Nanobody designs against a Bacteroidales single-stranded DNA-binding protein

The starting design is a 124-residue nanobody that sits on the strands of a single-stranded DNA-binding protein from Bacteroidales, mainly through CDR3.

Target sequence: MKKFENTFAVSGFVGRDAEIRQFANTSVARFSMAVGRTEKSGDESTRISAFMNIEAWRKNEKAESFDILTKGSLITVEGHFKPEEWTDADGVKHNRVILVATRFYPTADKEQKAEKQEKES

Starting nanobody: DVQLVESGGGLVHPGGSLRLSCAASGRTSSLKAMGWFRQAPGKDREFVAAINLRDGRIYYADSVQGRFTISRDNDKNSVYLQMNSLKPEDTAVYYCAADTWDLKLKEEEYYEYWGRGTQVTVSS

Co-folded model of the target and the binder:
């Protein structure tokens, strides 16, 4: 059987300090990141971005890693999409995508520089 | 805080029906999930049914699929469990659970609020 890919990687600034909830064995953080790209048109550049909601799971003994999820931090997140679908009372179908982080870390200066210079690989 | 009160339990013959209710009170506007769990004597508590209050997604345990129906009343912050074709194996204390995050609705670990339970007995 062919392997089906479901992964993402994004870098950006955290929009607000993460909300953290602790359960018996695991903790979850929910935070947002400004994710987007710079687009050029002639001599002008326009930043197109939106806040994306992301959730991350850790065992309680690893939850200190959430400490970097603070407003203004520049981070890289790697994870996968969790699709959700529903039908409302009027019979209209909705969907959304939850971004689930598996890894997240401070963005290195090299990655920051490449990102600012318009995504050349 | 949120308080949950179950009602509708009782004694019924095999093949009969019962309808359980769970009323939520307190700071209920933040609730995103409600569900039903049950615990038979000498057994671990197990998932029965759950509903996501924001989008209406519903989950059932395999053992009750097709016999039980979960529903809600948004005006009263209540959920219901219609239990049809009841079997002796359905005998248990039924607990209502609720949570302010819609994480994993089938897993009891991810529910913050719990009712005291209502007894359902299916017996001749």
């Amino acid at each position: 059987m062919k392997k089906f890919e479901n992964t993402f990687a994004v870098s950006g600034f955290v929009g607000r300090d993460a909300e953290i909830r602790q359960f018996a064995n695991t903790s979850v953080a929910r935070f947002s990141m400004a994710v987007g790209r710079t687009e050029k048109s002639g001599d002008e550049s326009t930043r197109i971005s939106a806040f994306m909601n992301i959730e991350a799971w850790r065992k309680n003994e690893k939850a200190e890693s959430f400490d970097i999820l603070t407003k203004g931090s520049l981070i890289t997140v790697e994870g996968h999409f969790k699709p959700e679908e529903w039908t409302d009372a009027d019979g209209v179908k909705h969907n959304r995508v939850i971004l689930v982080a598996t890894r997240f870390y401070p963005t290195a200066d090299k990655e920051q520089k490449a990102e600012k210079q318009e995504k050349e690989s | 805080d949120v308080q949950l009160v179950e009602s509708g339990g009782g004694l019924v013959h095999p093949g009969g029906s019962l309808r359980l209710s769970c009323a939520a009170s307190g700071r209920t506007s933040s609730l995103k999930a409600m569900g039903w769990f049950r615990q038979a004597p000498g057994k671990d508590r197990e998932f029965v049914a759950a509903i996501n209050l924001r989008d209406g997604r519903i989950y059932y345990a395999d053992s009750v699929q097709g016999r039980f129906t979960i529903s809600r009343d948004n005006d009263k912050n209540s959920v219901y469990l219609q239990m049809n074709s009841l079997k002796p194996e359905d005998t248990a204390v039924y607990y209502c659970a609720a949570d302010t995050w819609d994480l994993k609705l089938k897993e009891e670990e991810y529910y913050e609020y719990w009712g005291r339970g209502t007894q359902v007995t299916v017996s001749s």

Numbering is sequential along each chain, with no antibody scheme. In CDR3, W101 lies across target E19, R21, V28 and R30, while L103 and Y110 pack against target F23 and W57. The binder's D99 and E112 form salt bridges with target R21, and its D102 with target R30. In CDR2, R57 pairs with target E84 and rests on target W86.

Every structure here, and every gain, loss or tie, is an estimate from computation rather than a measurement. Each variant carries two swaps in the binder and is compared with the reference, the best design up to that point.

Variant 1. With Y110F and E112R, both in CDR3, computed binding goes up. F110 keeps the ring packing on target F23 and W57 but, lacking a hydroxyl, drops the hydrogen bond to target T26. R112 replaces a salt bridge to target R21 with a like-charge approach, which hardly explains a gain. Elsewhere, binder D55 picks up a salt bridge to target R96, though binder R54 also nears that positive charge. This becomes the reference.

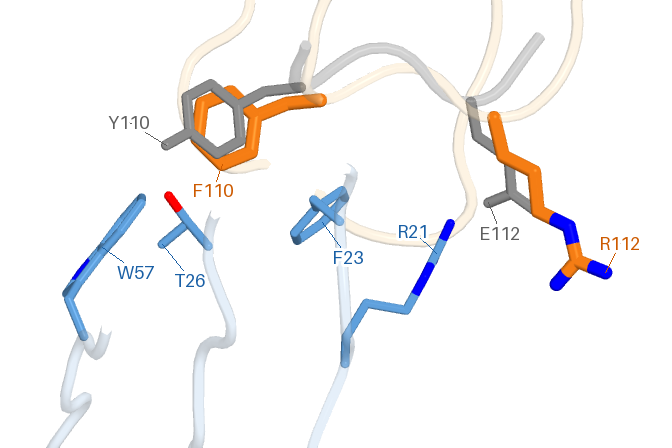
Y110F and E112R with target R21, F23, T26 and W57, showing old side chains in gray, new ones in orange and target residues in blue. These views use one predicted model apiece and draw its polar contacts as dashes; the text goes by what most predictions agree on, which may be fewer bonds.

Variant 2. R57L in CDR2 and D102T in CDR3 make the modelled interaction much weaker. Neither new side chain is charged, so the salt bridges to target E84 and R30 cannot form. The variant has no reliable placement, leaving no new contacts to inspect, and the reference stays.

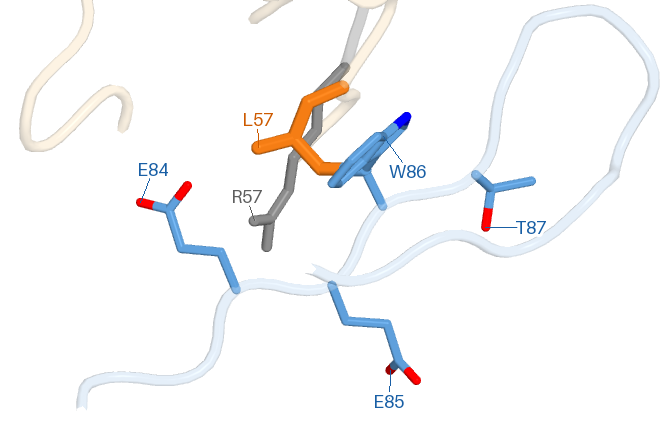
R57L beside target E84, E85, W86 and T87.

Variant 3. R57G and D102S leave computed binding about level, and are not kept. G57 only grazes target W86 and T87, and S102 only brushes target R30. The same two salt bridges disappear as in variant 2, so that drop more likely reflects a poor fit of leucine or threonine than the missing charges.

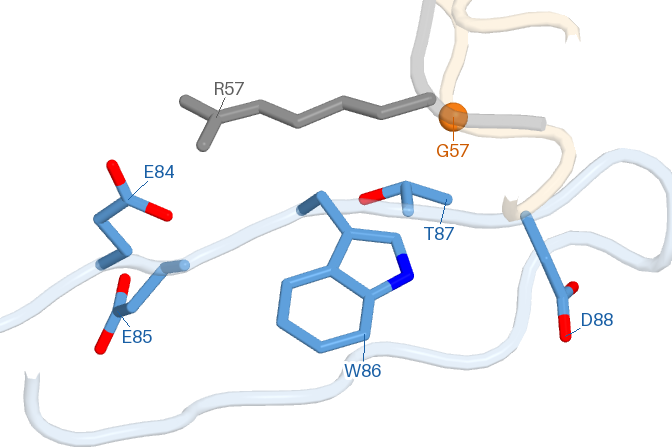
R57G beside target E84 through D88.

Variant 4. The CDR3 pair T100Q and W101I comes out far behind in the prediction. In the reference, T100 hydrogen-bonds to target R21 and W101 covers target E19, I20, R21, V28 and R30. Isoleucine probably cannot replace so broad a ring, but the variant's position is too uncertain to show this, and Q100 may contribute.

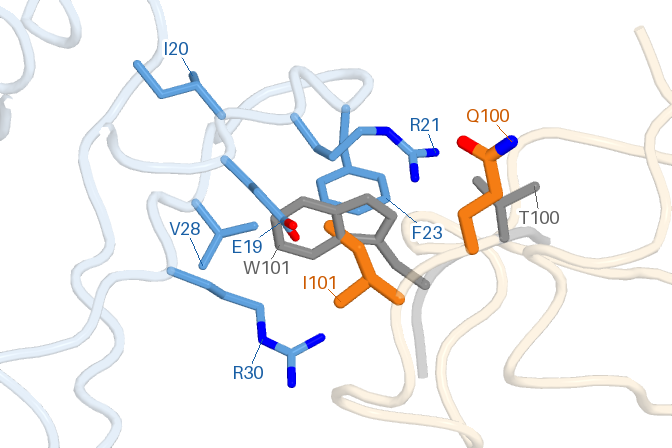
W101I and T100Q with target E19, I20, R21, F23, V28 and R30.

Variant 5. Computed binding goes down sharply with R54K in CDR2 and D99P in CDR3. Lysine preserves the positive charge that lies near target R96 in the reference. Proline removes the carboxylate paired with target R21 and constrains the backbone, making it the likelier cause, although no dependable model of the complex emerges.

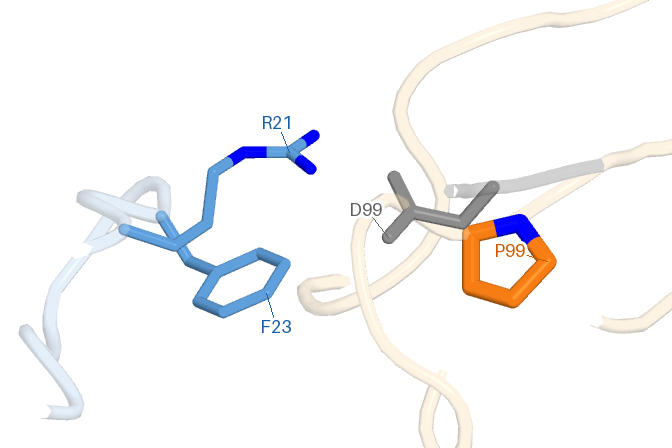
D99P near target R21 and F23, with the variant laid onto the reference pose.

Variant 6. R57L, this time with T100R, leaves the modelled interaction far weaker. Leucine cannot pair with target E84, and an arginine at binder position 100 could repel target R21, the threonine's hydrogen-bond partner. With no trustworthy docking, the two effects cannot be separated.

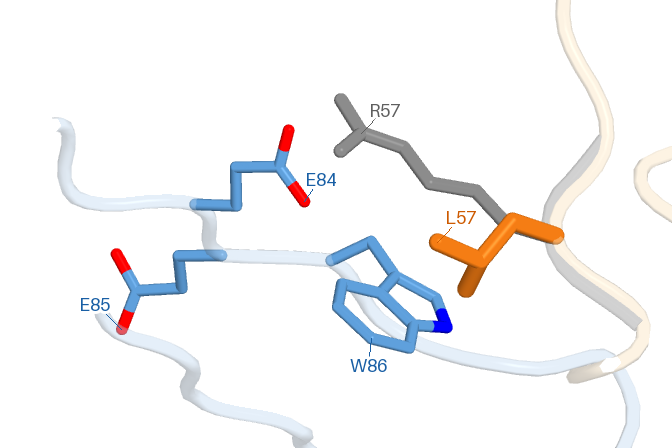
R57L near target E84, E85 and W86, with the variant superimposed on the reference pose.

Variant 7. D99Q and E109Q, both in CDR3, send computed binding down steeply. In the reference, D99 pairs with target R21, while E109 lies against target F23, A24 and N25 and hydrogen-bonds to the backbone of target N25 and T26. The variant finds no convincing seat. As in variant 5, the acid facing target R21 is gone, which may be the common cause.

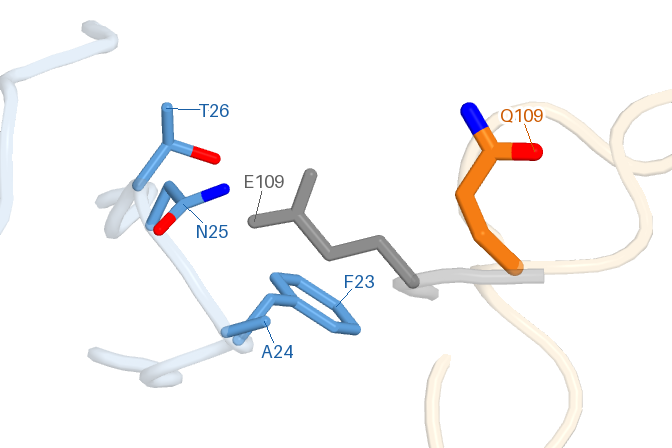
E109Q beside target F23, A24, N25 and T26.

Variant 8. I58L in CDR2 and L103I in CDR3 come out ahead in the prediction. Neither residue at position 58 touches the target consistently. I103 keeps the packing on target F23 and W57 and trades target V28 for R30, while binder T100 loses its hydrogen bond to target R21. Isoleucine's branching may fit this patch better, though L58 could act indirectly. Both swaps enter the reference.

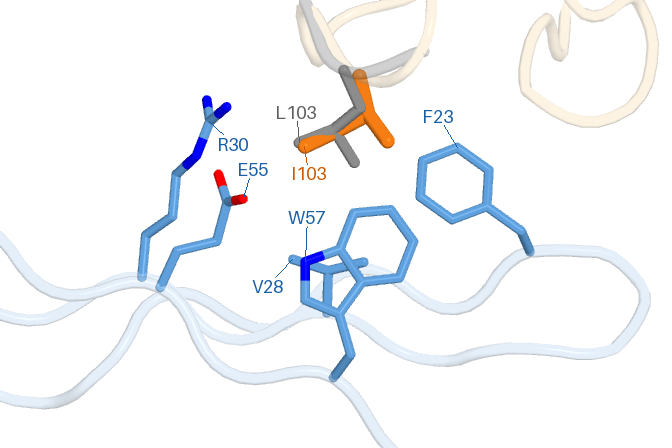
L103I among target F23, V28, R30, E55 and W57.

Variant 9. With W101Y and F110Y in CDR3, the modelled interaction gets much weaker. Y101 packs only on target R21, giving up the tryptophan's hold on target E19, I20, V28 and R30. Y110 still packs on target F23 and W57, as it does in the starting design. The smaller ring at position 101 therefore looks like the main cost.

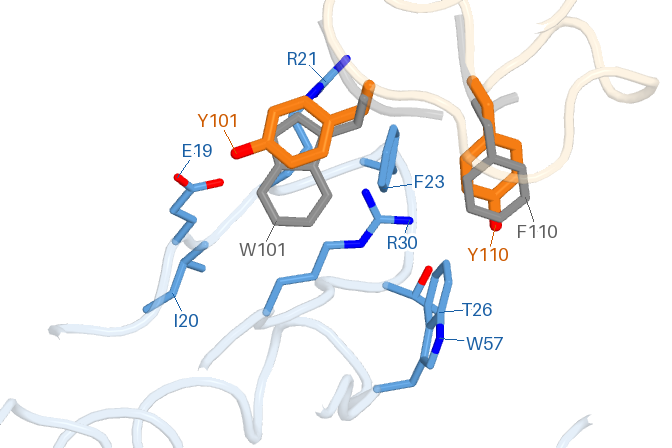
W101Y and F110Y with target E19, I20, R21, F23, T26, R30 and W57.

Variant 10. D102S and F110T bring computed binding down. S102 makes only glancing contact with target R30 in place of the salt bridge. T110 forms a backbone hydrogen bond to target R21 but loses the packing on target F23 and W57. Since D102S is tolerated in variant 3, albeit in another setting, the missing ring is the likelier reason.

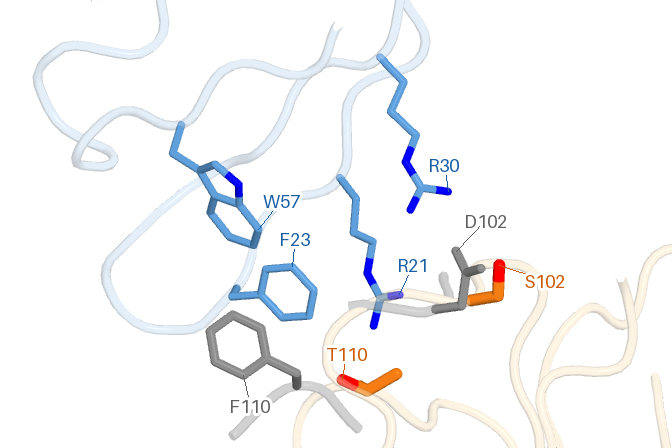
F110T and D102S with target R21, F23, R30 and W57.

Variant 11. For the CDR3 swaps K104R and E109Q, the modelled interaction gets stronger. Where K104 only packs on target W57, the longer R104 also forms a salt bridge with target E55 and lies against target K82, despite their like charges. Position 109 touches the target only lightly before and after.

The pose shifts as well. Binder L58 now packs on target T87 and makes a backbone-to-backbone hydrogen bond with it, while binder R57 gains packing on target R96. The salt bridges from binder D55 to target R96 and from binder R57 to target E84 are lost. The new reach of R104 plausibly drives the gain, and the presence of E109Q here points further to D99Q as the problem in variant 7. This is the new reference.

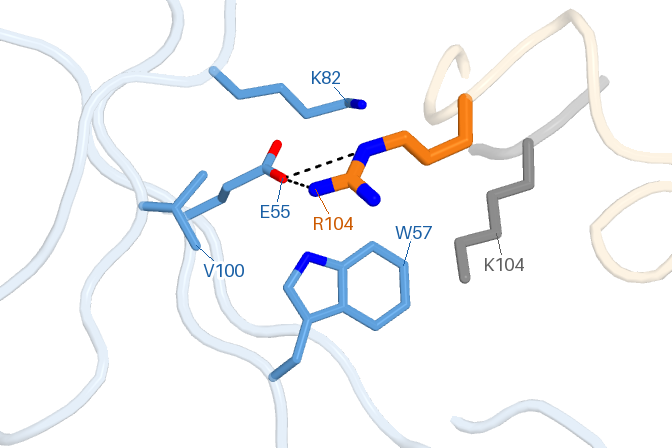
K104R with target E55, W57, K82 and V100.

Variant 12. D99N and F110R fall far behind in the prediction. Asparagine is close to aspartate in size but uncharged, and N99 keeps no lasting contact with target R21. R110 still packs on target F23 and W57, although binder I103 loses target F23 and binder W101 loses target I20. This fits a need for an acid at position 99, but the added positive charge may hurt too.

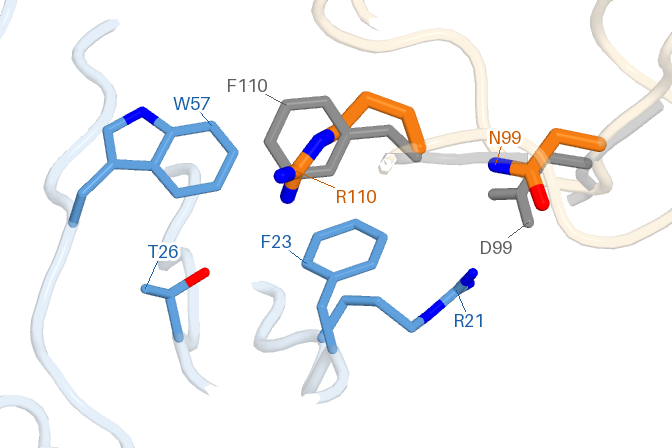
F110R and D99N with target R21, F23, T26 and W57.

Variant 13. Computed binding goes down a long way with L58M and I103L. M58 keeps the backbone hydrogen bond to target T87, but its packing moves to target D88 and A89. L103 keeps target W57 and exchanges target F23 and R30 for V28, while binder R104 comes off target W57. Together with variant 8, this suggests that the leucine at 58 and isoleucine at 103 suit the site, without showing which matters more.

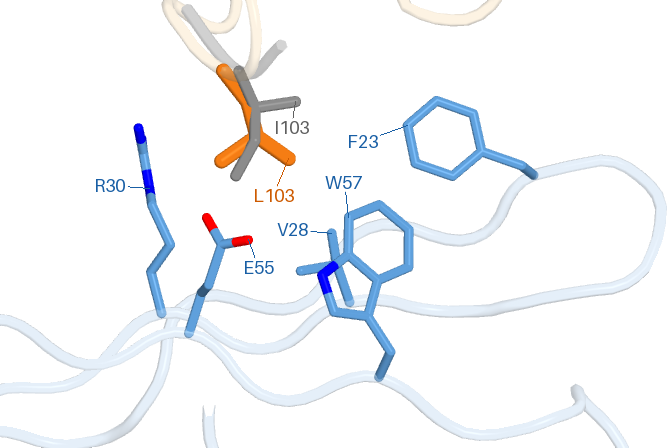
I103L among target F23, V28, R30, E55 and W57.

Variant 14. L58W and D102I make the modelled interaction far weaker. Tryptophan may be too bulky where leucine meets target T87, and isoleucine offers target R30 a nonpolar group in place of a carboxylate. Both explanations are tentative, since the complex cannot be modelled with confidence.

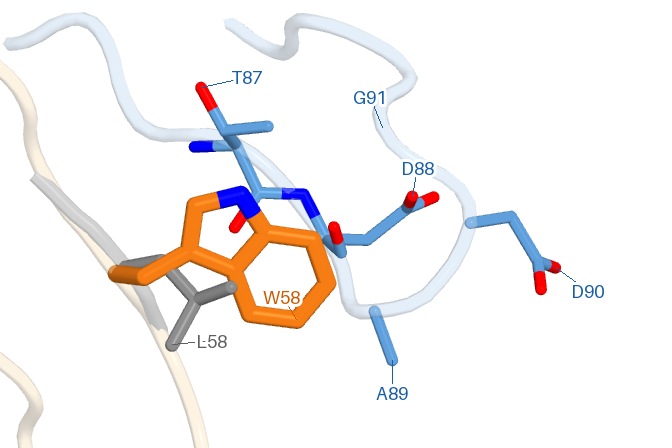
L58W near target T87 through G91, with the variant overlaid on the reference pose.

Variant 15. L58I and F110D come out far behind in the prediction, with no settled binding position. Isoleucine might disturb the contact with target T87, though earlier references carry it. The larger chemical change is the aspartate, a small charged group replacing the ring that packs on target F23 and W57.

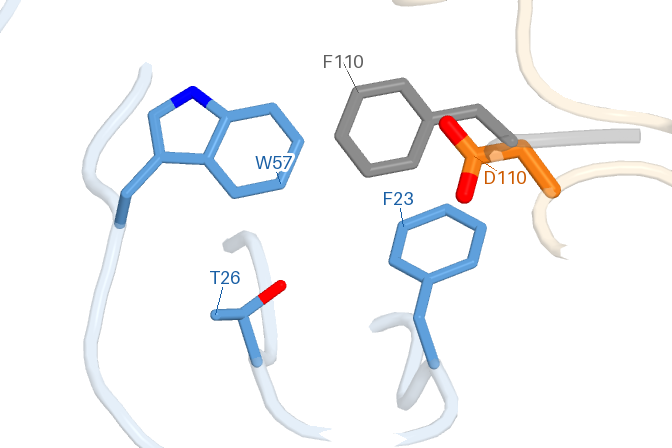
F110D beside target F23, T26 and W57.

The best design overall is variant 11, which carries I58L, L103I, K104R, E109Q, Y110F and E112R. Its computed binding is far above that of the start, and its interface is predicted with moderate confidence.

Final nanobody: DVQLVESGGGLVHPGGSLRLSCAASGRTSSLKAMGWFRQAPGKDREFVAAINLRDGRLYYADSVQGRFTISRDNDKNSVYLQMNSLKPEDTAVYYCAADTWDIRLKEEQFYRYWGRGTQVTVSS

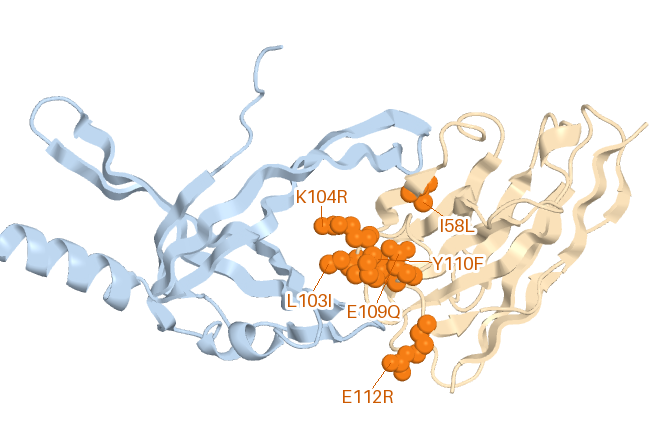
The final complex, with the target in pale blue, the binder in pale orange and the side chains that differ from the start as orange spheres.

The predictions favor a binder whose CDR3 covers the target's patch of arginines and aromatic rings, though paired swaps leave each position's share uncertain. They favor tryptophan at binder position 101, spanning target E19 to R21, V28 and R30, and aspartate at 99, paired with target R21. Target F23 and W57 are best served by isoleucine at 103 and an aromatic ring at 110, with arginine at 104 reaching target E55. In CDR2, leucine at 58 sits against target T87. The salt bridges from binder D102 and R57 appear more dispensable, as serine and glycine together are tolerated there in an earlier reference.

The changes to avoid, on these predictions, are removing the charge at 99, shrinking the ring at 101, and putting small polar or charged residues at 110. Leucine at 57, methionine or tryptophan at 58, and threonine or isoleucine at 102 also appear only in variants with much weaker computed binding.